# Designing a nanobody against a DUF3775 domain-containing protein

The target is a DUF3775 domain-containing protein from Hyphomicrobiales.

Target sequence: MLQDHDDDPVREELGSLISELSVDEQIDLVALTWLGRDDGRAADWDDVREQATYAHNRHTADYLCGNPLLDDHLEAGLDAIGLSCSG

Starting nanobody, numbered sequentially along the chain: QVQLQESGGGLVQAGGSLRLSCAASGRTLYLGAMGWFRQAPGKEREFVAAVSLSGGSTYYADSVKGRFTISRDNAKNTVFLQMNSLKPEDTAVYYCAGDSFDFPDEELFDVLYWGKGTQVTVSS

Modelled complex:
């Protein structure tokens, strides 16, 4: 199912939550997203986080909120580094 | 990190066409978008076009809409700028640009990587 519209209340709430995170937390979310997106492993974490640090800018929160697969990518990234709650 | 290399610039008469290429190398897994900026003598560098490398969405400056087309070759990390109906006002150095983030629905490209530039000259 496609994204409904720009004024989706869940999307706006998520954007607010991410924007309130610290820079380091936003960088961690990007790195987790990239790790999950790219089927990375725990050994890749330091490198992926370094890349996310380099990429960070004023649009990081917008980038995260614009990813329709954000939940899937974050879940996969957390699982890759052993932080999933499904254990 | 990522290196960008342009090619295809040159001299062309007004009304003519050129195709620019930009090849990305290095840490290209972390490229989310690529595009083109241009800078005419004595002017500030301005946005021309961009493409999302994940979703394929394209964006154009108003001054080039309908005349320029940006496209990509996913297999080779290369983007192209097809420039048709060229005008003397299009004369500039054209720079390939890259960003780690894509913007699927709109938006200004926040450039992280720059190419060296290629000259395009459109004669009257």
């Amino acid at each position: 199912m496609l994204q409904d519209h720009d004024d989706d209340p869940v999307r706006e709430e998520l954007g607010s939550l991410i924007s309130e995170l610290s820079v380091d937390e936003q960088i961690d979310l990007v790195a987790l997203t990239w790790l999950g997106r790219d089927d990375g492993r725990a050994a890749d974490w330091d490198d992926v986080r370094e890349q996310a640090t380099y990429a960070h800018n004023r649009h990081t929160a917008d980038y995260l909120c614009g990813n329709p697969l954000l939940d899937d990518h974050l879940e996969a990234g957390l699982d890759a580094i052993g932080l999933s709650c499904s254990g | 990190q990522v290196q960008l290399q342009e090619s295809g610039g040159g001299l062309v008469q007004a009304g003519g066409s050129l195709r620019l290429s930009c090849a990305a190398s290095g840490r290209t897994l972390y490229l989310g978008a690529m595009g083109w900026f241009r800078q005419a003598p004595g002017k500030e560098r301005e946005f021309v076009a961009a493409v999302s490398l994940s979703g394929g969405s394209t964006y154009y400056a108003d001054s080039v809409k309908g005349r320029f087309t940006i496209s990509r070759d996913n297999a080779k990390n290369t983007v192209f700028l097809q420039m048709n109906s060229l005008k003397p006002e299009d004369t500039a150095v054209y720079y390939c640009a890259g960003d780690s983030f894509d913007f699927p629905d709109e938006e200004l490209f926040d450039v992280l990587y720059w190419g060296k530039g290629t000259q395009v000259t459109v004669s009257s």

All structures and binding outcomes here are computed predictions, and none has been measured.

## S100N

The binder's S100, in the CDR3 loop, rests against target A55. What happens when it becomes the larger asparagine?

The predicted effect is negative, and the starting design remains the running best. N100 keeps the contact with A55 and also reaches target W34. Touching more of the target does not help here, perhaps because the polar amide fits poorly between these nonpolar side chains.

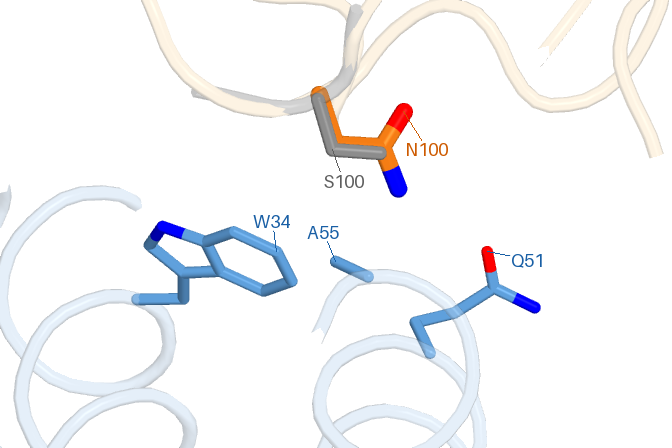
S100N, with the old side chain in gray, the new one in orange and target W34, Q51 and A55 in blue. Here and below, any dashes link polar atoms that lie close in one sampled model; the text goes by what most predictions agree on, which may be fewer bonds.

## D99S

Next door in CDR3, D99 only grazes target N57. How does a small, uncharged serine fare in its place?

This candidate has a negative predicted effect and is set aside. It cannot be placed reliably on the target, so contacts offer no explanation. The aspartate may help shape the binder's own loop.

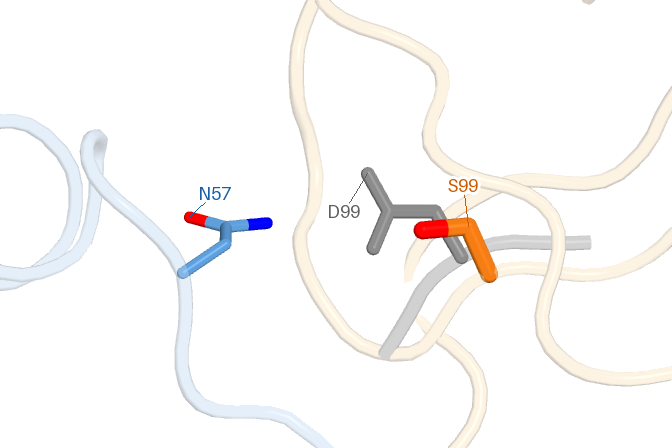
D99S, shown beside target N57.

## S100V

Valine would put a nonpolar, branched side chain where the binder's S100 meets target A55. What does that do?

The predicted effect is strongly negative, so serine stays. No dependable binding arrangement emerges. Since both polar asparagine and nonpolar valine do worse than serine, limited room is a plausible reason.

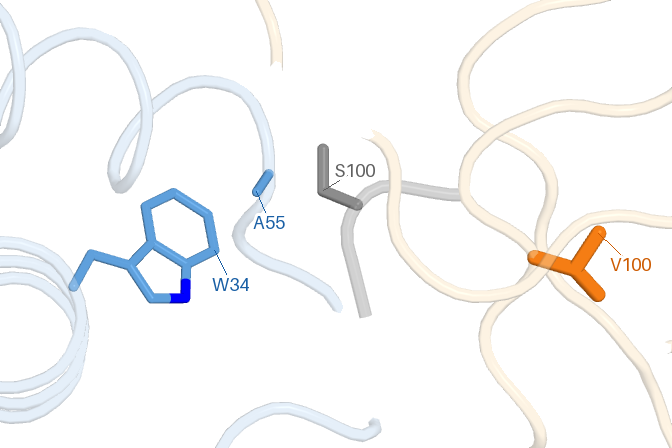
S100V laid onto the earlier design's pose, with target W34 and A55.

## Y30D

In CDR1, the binder's Y30 lies against target W34 and Q51. What follows from trading its aromatic ring for a short, acidic aspartate?

The mutation is dropped, with a large negative predicted effect. The candidate's position on the target becomes uncertain. Aspartate probably cannot replace the broad surface that tyrosine offers to tryptophan, and its charge would be costly to bury.

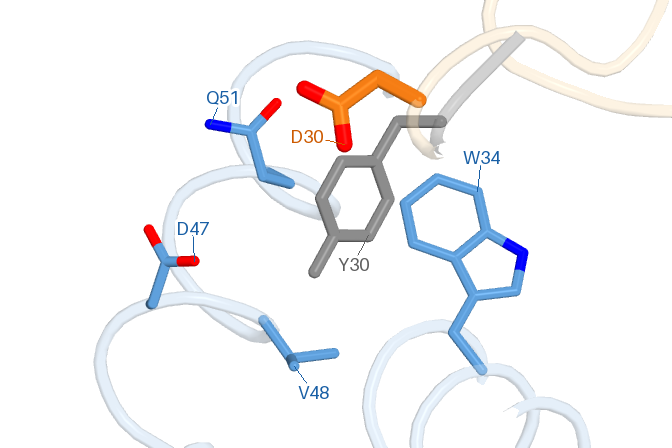
Y30D laid onto the earlier design's pose, with target W34, D47, V48 and Q51.

## Y30S

Serine has a hydroxyl, like tyrosine, and carries no charge. How does it do in place of the binder's Y30, against target W34 and Q51?

Here the predicted effect is negative, and Y30 is kept. The model finds no convincing placement for this candidate. A hydroxyl on a short side chain seems a poor substitute for the ring's reach.

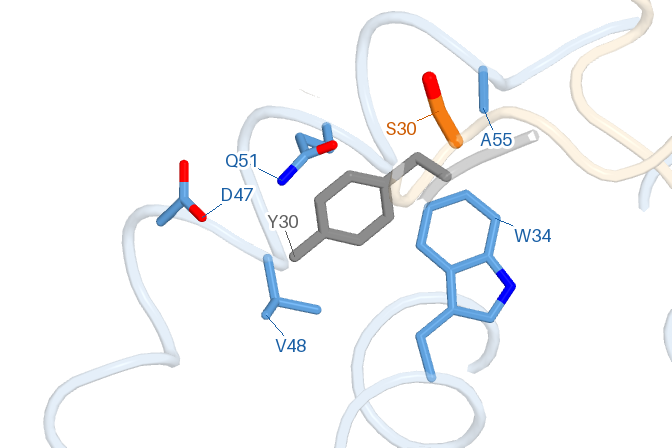
Y30S among target W34, D47, V48, Q51 and A55.

## L29R

The binder's L29, in CDR1, sets a nonpolar side chain against the acidic target residue D38. What if it becomes a positively charged arginine?

The predicted effect is positive, and L29R joins the running best. R29 makes a backbone hydrogen bond with target R37. Elsewhere, binder R27 exchanges its packing against target Q51 for a hydrogen bond, binder Y113 also bonds to Q51, and binder E107 gains a backbone hydrogen bond with target R58. Arginine plausibly suits the acidic neighborhood better than leucine, though the benefit may be spread across these adjustments.

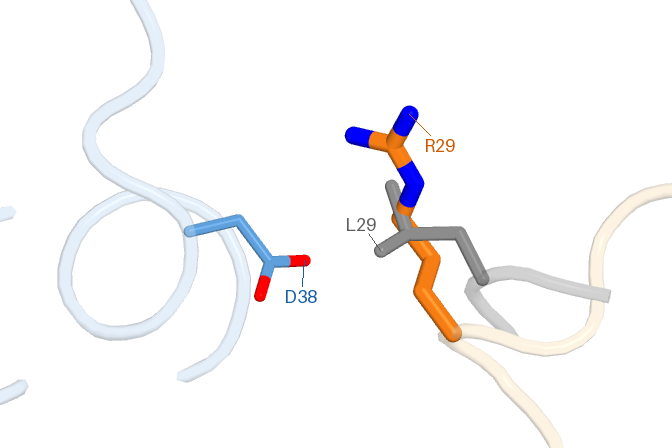
L29R, shown next to target D38.

## D110N

In the design carrying L29R, CDR3 residue D110 forms a salt bridge with target R58. What comes of asparagine, which has a similar shape but no charge?

With a positive predicted effect, L29R/D110N becomes the running best. N110 merely brushes target N57. The salt bridge is gone, as are the hydrogen bonds from binder R27 to target Q51 and from binder E107 to target R58. However, binder L112 gains a backbone hydrogen bond with target Y54 and contact with A55. Exposed salt bridges often contribute little, and releasing this one may let the loop settle better.

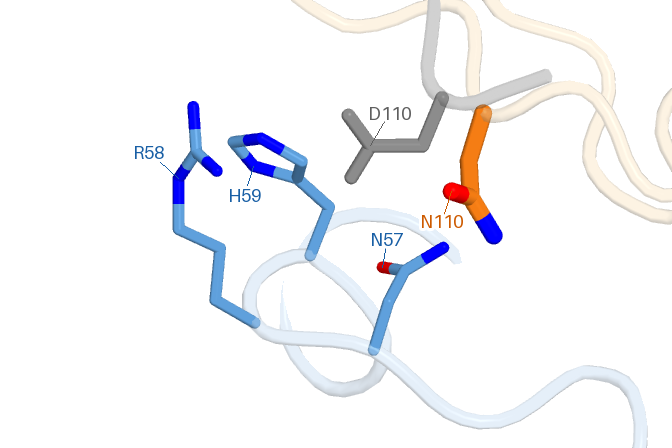
D110N with target N57, R58 and H59.

## L108G

The running best's L108, in CDR3, leans on target H59. What happens when glycine removes the side chain altogether?

The predicted effect is negative, so leucine stays. G108 hardly reaches H59. Binder F101 picks up contact with that histidine, but binder L112 loses its backbone hydrogen bond with target Y54. Glycine may leave the loop too flexible, besides offering little surface.

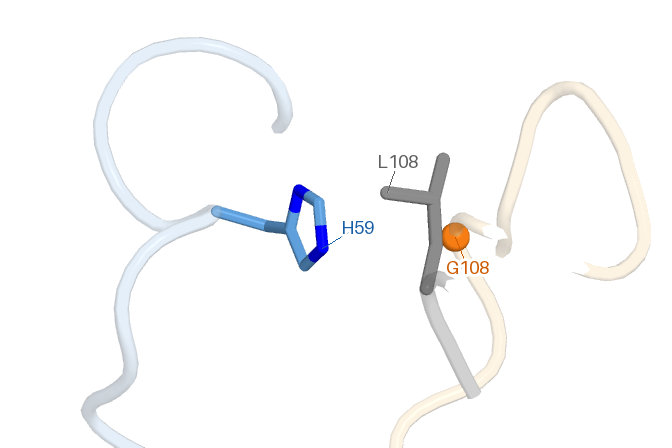
L108G, shown beside target H59.

## S100N on the L29R/D110N design

In the running best, binder S100 now sits against target W34. How does asparagine fare in this setting?

This time the predicted effect is strongly negative, and the mutation is again left out. N100 contacts target W34, Q51 and A55 and forms a hydrogen bond with Q51, while binder Q1 and R27 also gain contacts. But binder R29 loses its backbone hydrogen bond with target R37 and the salt bridge it has to D38 in the running best, and binder F101 leaves target N57. The larger side chain appears to make its contacts at the expense of the surrounding fit.

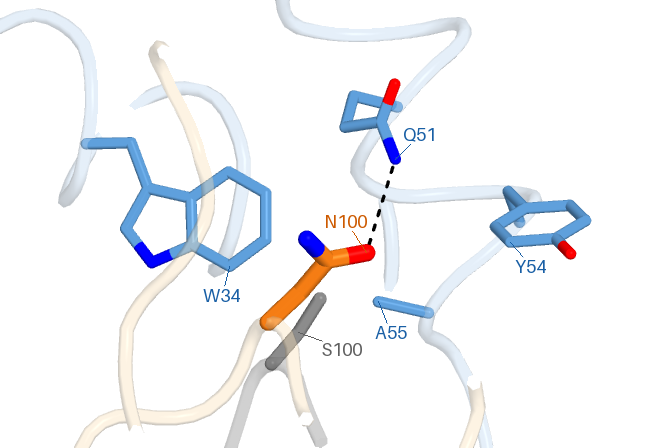
S100N with target W34, Q51, Y54 and A55.

## Y30M

Methionine is long, flexible and nonpolar. What does it do in place of binder Y30, which still lies against target W34 and Q51?

Its predicted effect is large and negative, leaving the running best unchanged. The candidate has no trustworthy modelled position on the target. Nonpolar bulk alone seems insufficient, which points to the value of a flat, rigid ring.

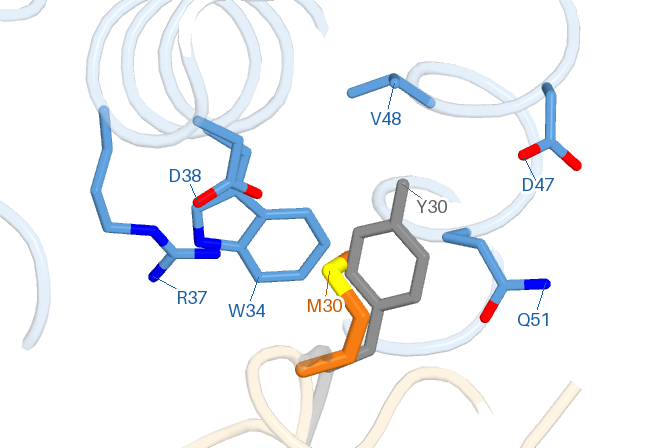
Y30M among target W34, R37, D38, D47, V48 and Q51.

## N110T

The binder's N110 makes only glancing contact with target N57. Does threonine, another neutral polar residue, change anything?

The predicted effect is about neutral, and N110 is retained. T110 skims target N57 and H59, while binder R29 loses its salt bridge with target D38. Position 110 seems to accept either neutral side chain, and that salt bridge may not be essential by itself.

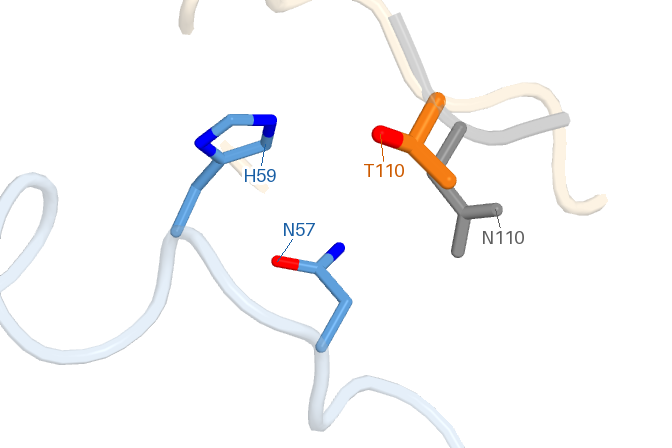
N110T, shown with target N57 and H59.

## R29Y

Binder R29 lies against target D38, forms a salt bridge with it, and makes a backbone hydrogen bond with target R37. What happens with an aromatic tyrosine here?

A strongly negative predicted effect keeps arginine in place. Y29 still touches D38 but makes neither polar interaction. Binder F103 loses contact with target D62, and binder L112 loses its backbone hydrogen bond with target Y54. New contacts from binder F101 to target W34 and binder N110 to target N57 do not compensate. Both leucine and tyrosine trail arginine, suggesting that this site prefers a flexible, positively charged side chain.

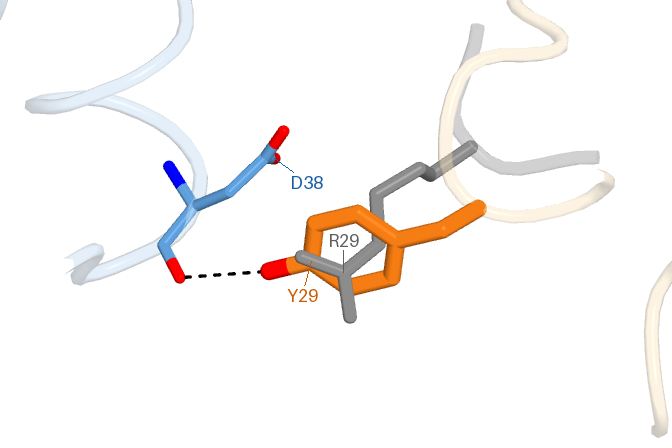
R29Y next to target D38.

## Y30Q

Glutamine offers moderate length and an amide that can form hydrogen bonds. How does it compare with binder Y30 against target W34 and Q51?

The predicted effect is strongly negative, and tyrosine remains. How this candidate would sit on the target is unresolved. An amide probably cannot cover the tryptophan as an aromatic ring does.

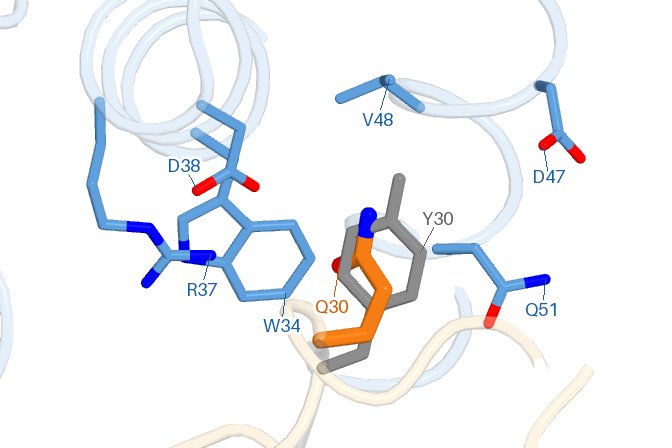
Y30Q with target W34, R37, D38, D47, V48 and Q51.

## L112S

In CDR3, binder L112 nestles against target Y54 and A55 and makes a backbone hydrogen bond with Y54. What results from a small, polar serine?

The candidate is discarded, its predicted effect being large and negative. S112 keeps only faint contact with Y54. Binder R29 loses its salt bridge with target D38 and binder F103 leaves target H59, although binder F101 and N110 gain contacts with target W34 and N57, respectively. Leucine's nonpolar bulk likely anchors this end of the loop and positions the backbone for its hydrogen bond.

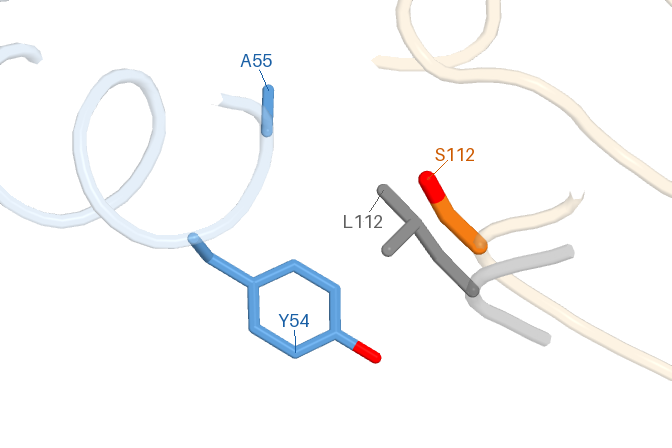
L112S beside target Y54 and A55.

## L108S

Binder L108 rests against target H59. How does the same exchange of leucine for serine play out at this position?

Here the predicted effect is positive, making L29R/L108S/D110N the running best. S108 keeps the contact with H59, binder F101 also reaches H59, and binder E107 regains its backbone hydrogen bond with target R58. The F101 contact appears with glycine too, so it cannot explain the gain alone. Serine may relieve crowding while preserving contact and backbone restraint that glycine gives up.

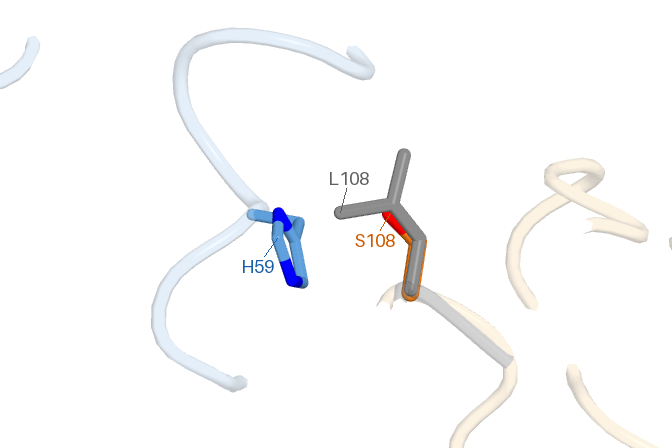
L108S, shown with target H59.

## Y30K

Lysine would put a long chain with a positive tip where binder Y30 meets target W34 and Q51. What does it do, with the target's acidic D38 and D47 nearby?

The predicted effect is strongly negative, so Y30 stays. No reliable arrangement of the complex is found. Acidic, small polar, nonpolar, amide and basic replacements all fall short, which is consistent with a need for the aromatic ring.

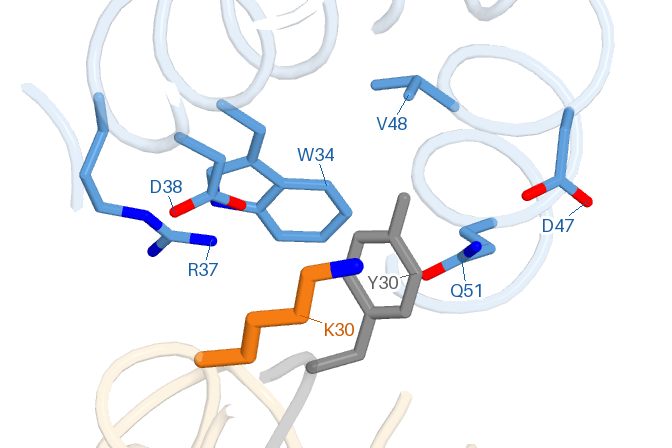
Y30K among target W34, R37, D38, D47, V48 and Q51.

## Y113T

At the end of CDR3, binder Y113 touches target Y54. What happens when this tyrosine becomes the smaller threonine?

The predicted effect is roughly neutral, and the running best keeps Y113. T113 has no consistent contact with the target. The ring's contact with Y54 therefore seems to add little, perhaps because binder L112 already engages that residue.

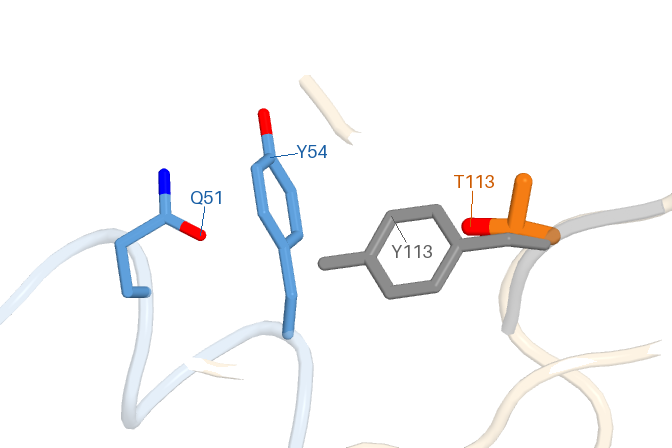
Y113T with target Q51 and Y54.

## L29R/L108S/D110N

The best design overall carries L29R/L108S/D110N. Relative to the start, their combined predicted effect is strongly positive, and the interface is modelled with confidence.

Final sequence: QVQLQESGGGLVQAGGSLRLSCAASGRTRYLGAMGWFRQAPGKEREFVAAVSLSGGSTYYADSVKGRFTISRDNAKNTVFLQMNSLKPEDTAVYYCAGDSFDFPDEESFNVLYWGKGTQVTVSS

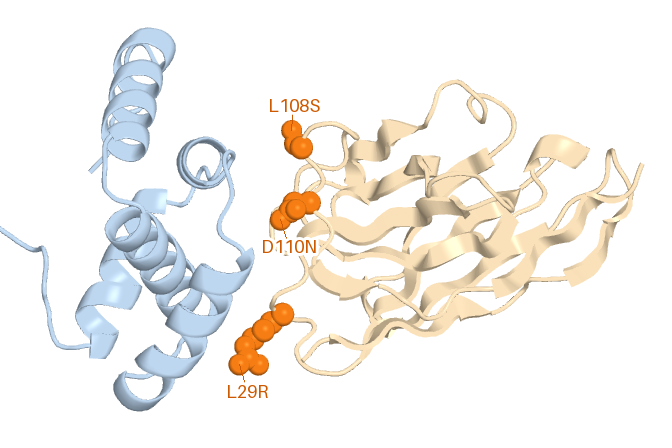
The whole final complex, with the target in pale blue, the binder in pale orange and the side chains of L29R/L108S/D110N as orange spheres.

## What this target wants from a binder

The predictions favor a binder that engages this largely helical surface with CDR1 and CDR3. In CDR1, they favor tyrosine at 30 against target W34 and Q51, although other aromatic residues are untested. They also favor arginine at 29, beside target R37 and D38. Binder R27 pairs with target D47, and framework residue Q1 bonds to target Q51, but neither is tested by mutation.

In CDR3, the predictions favor a small serine at 100 beside target W34, a nonpolar leucine at 112 against target Y54 and A55, and serine at 108 against target H59. Position 110 does best with a neutral polar residue, either asparagine or threonine. The binder's aromatic F101 and F103 together cover target A55, N57, H59, T60, D62 and Y63, though their importance is inferred from contacts alone. Binder position 113 tolerates threonine in place of its ring.

The changes to avoid, according to the predictions, are removing the ring at binder position 30, enlarging 100, putting leucine or tyrosine at 29, placing glycine at 108, and replacing L112 or D99 with serine. Extra contacts are not enough to recommend a mutation, since predicted binding seems to depend on how well both loops fit together against the target.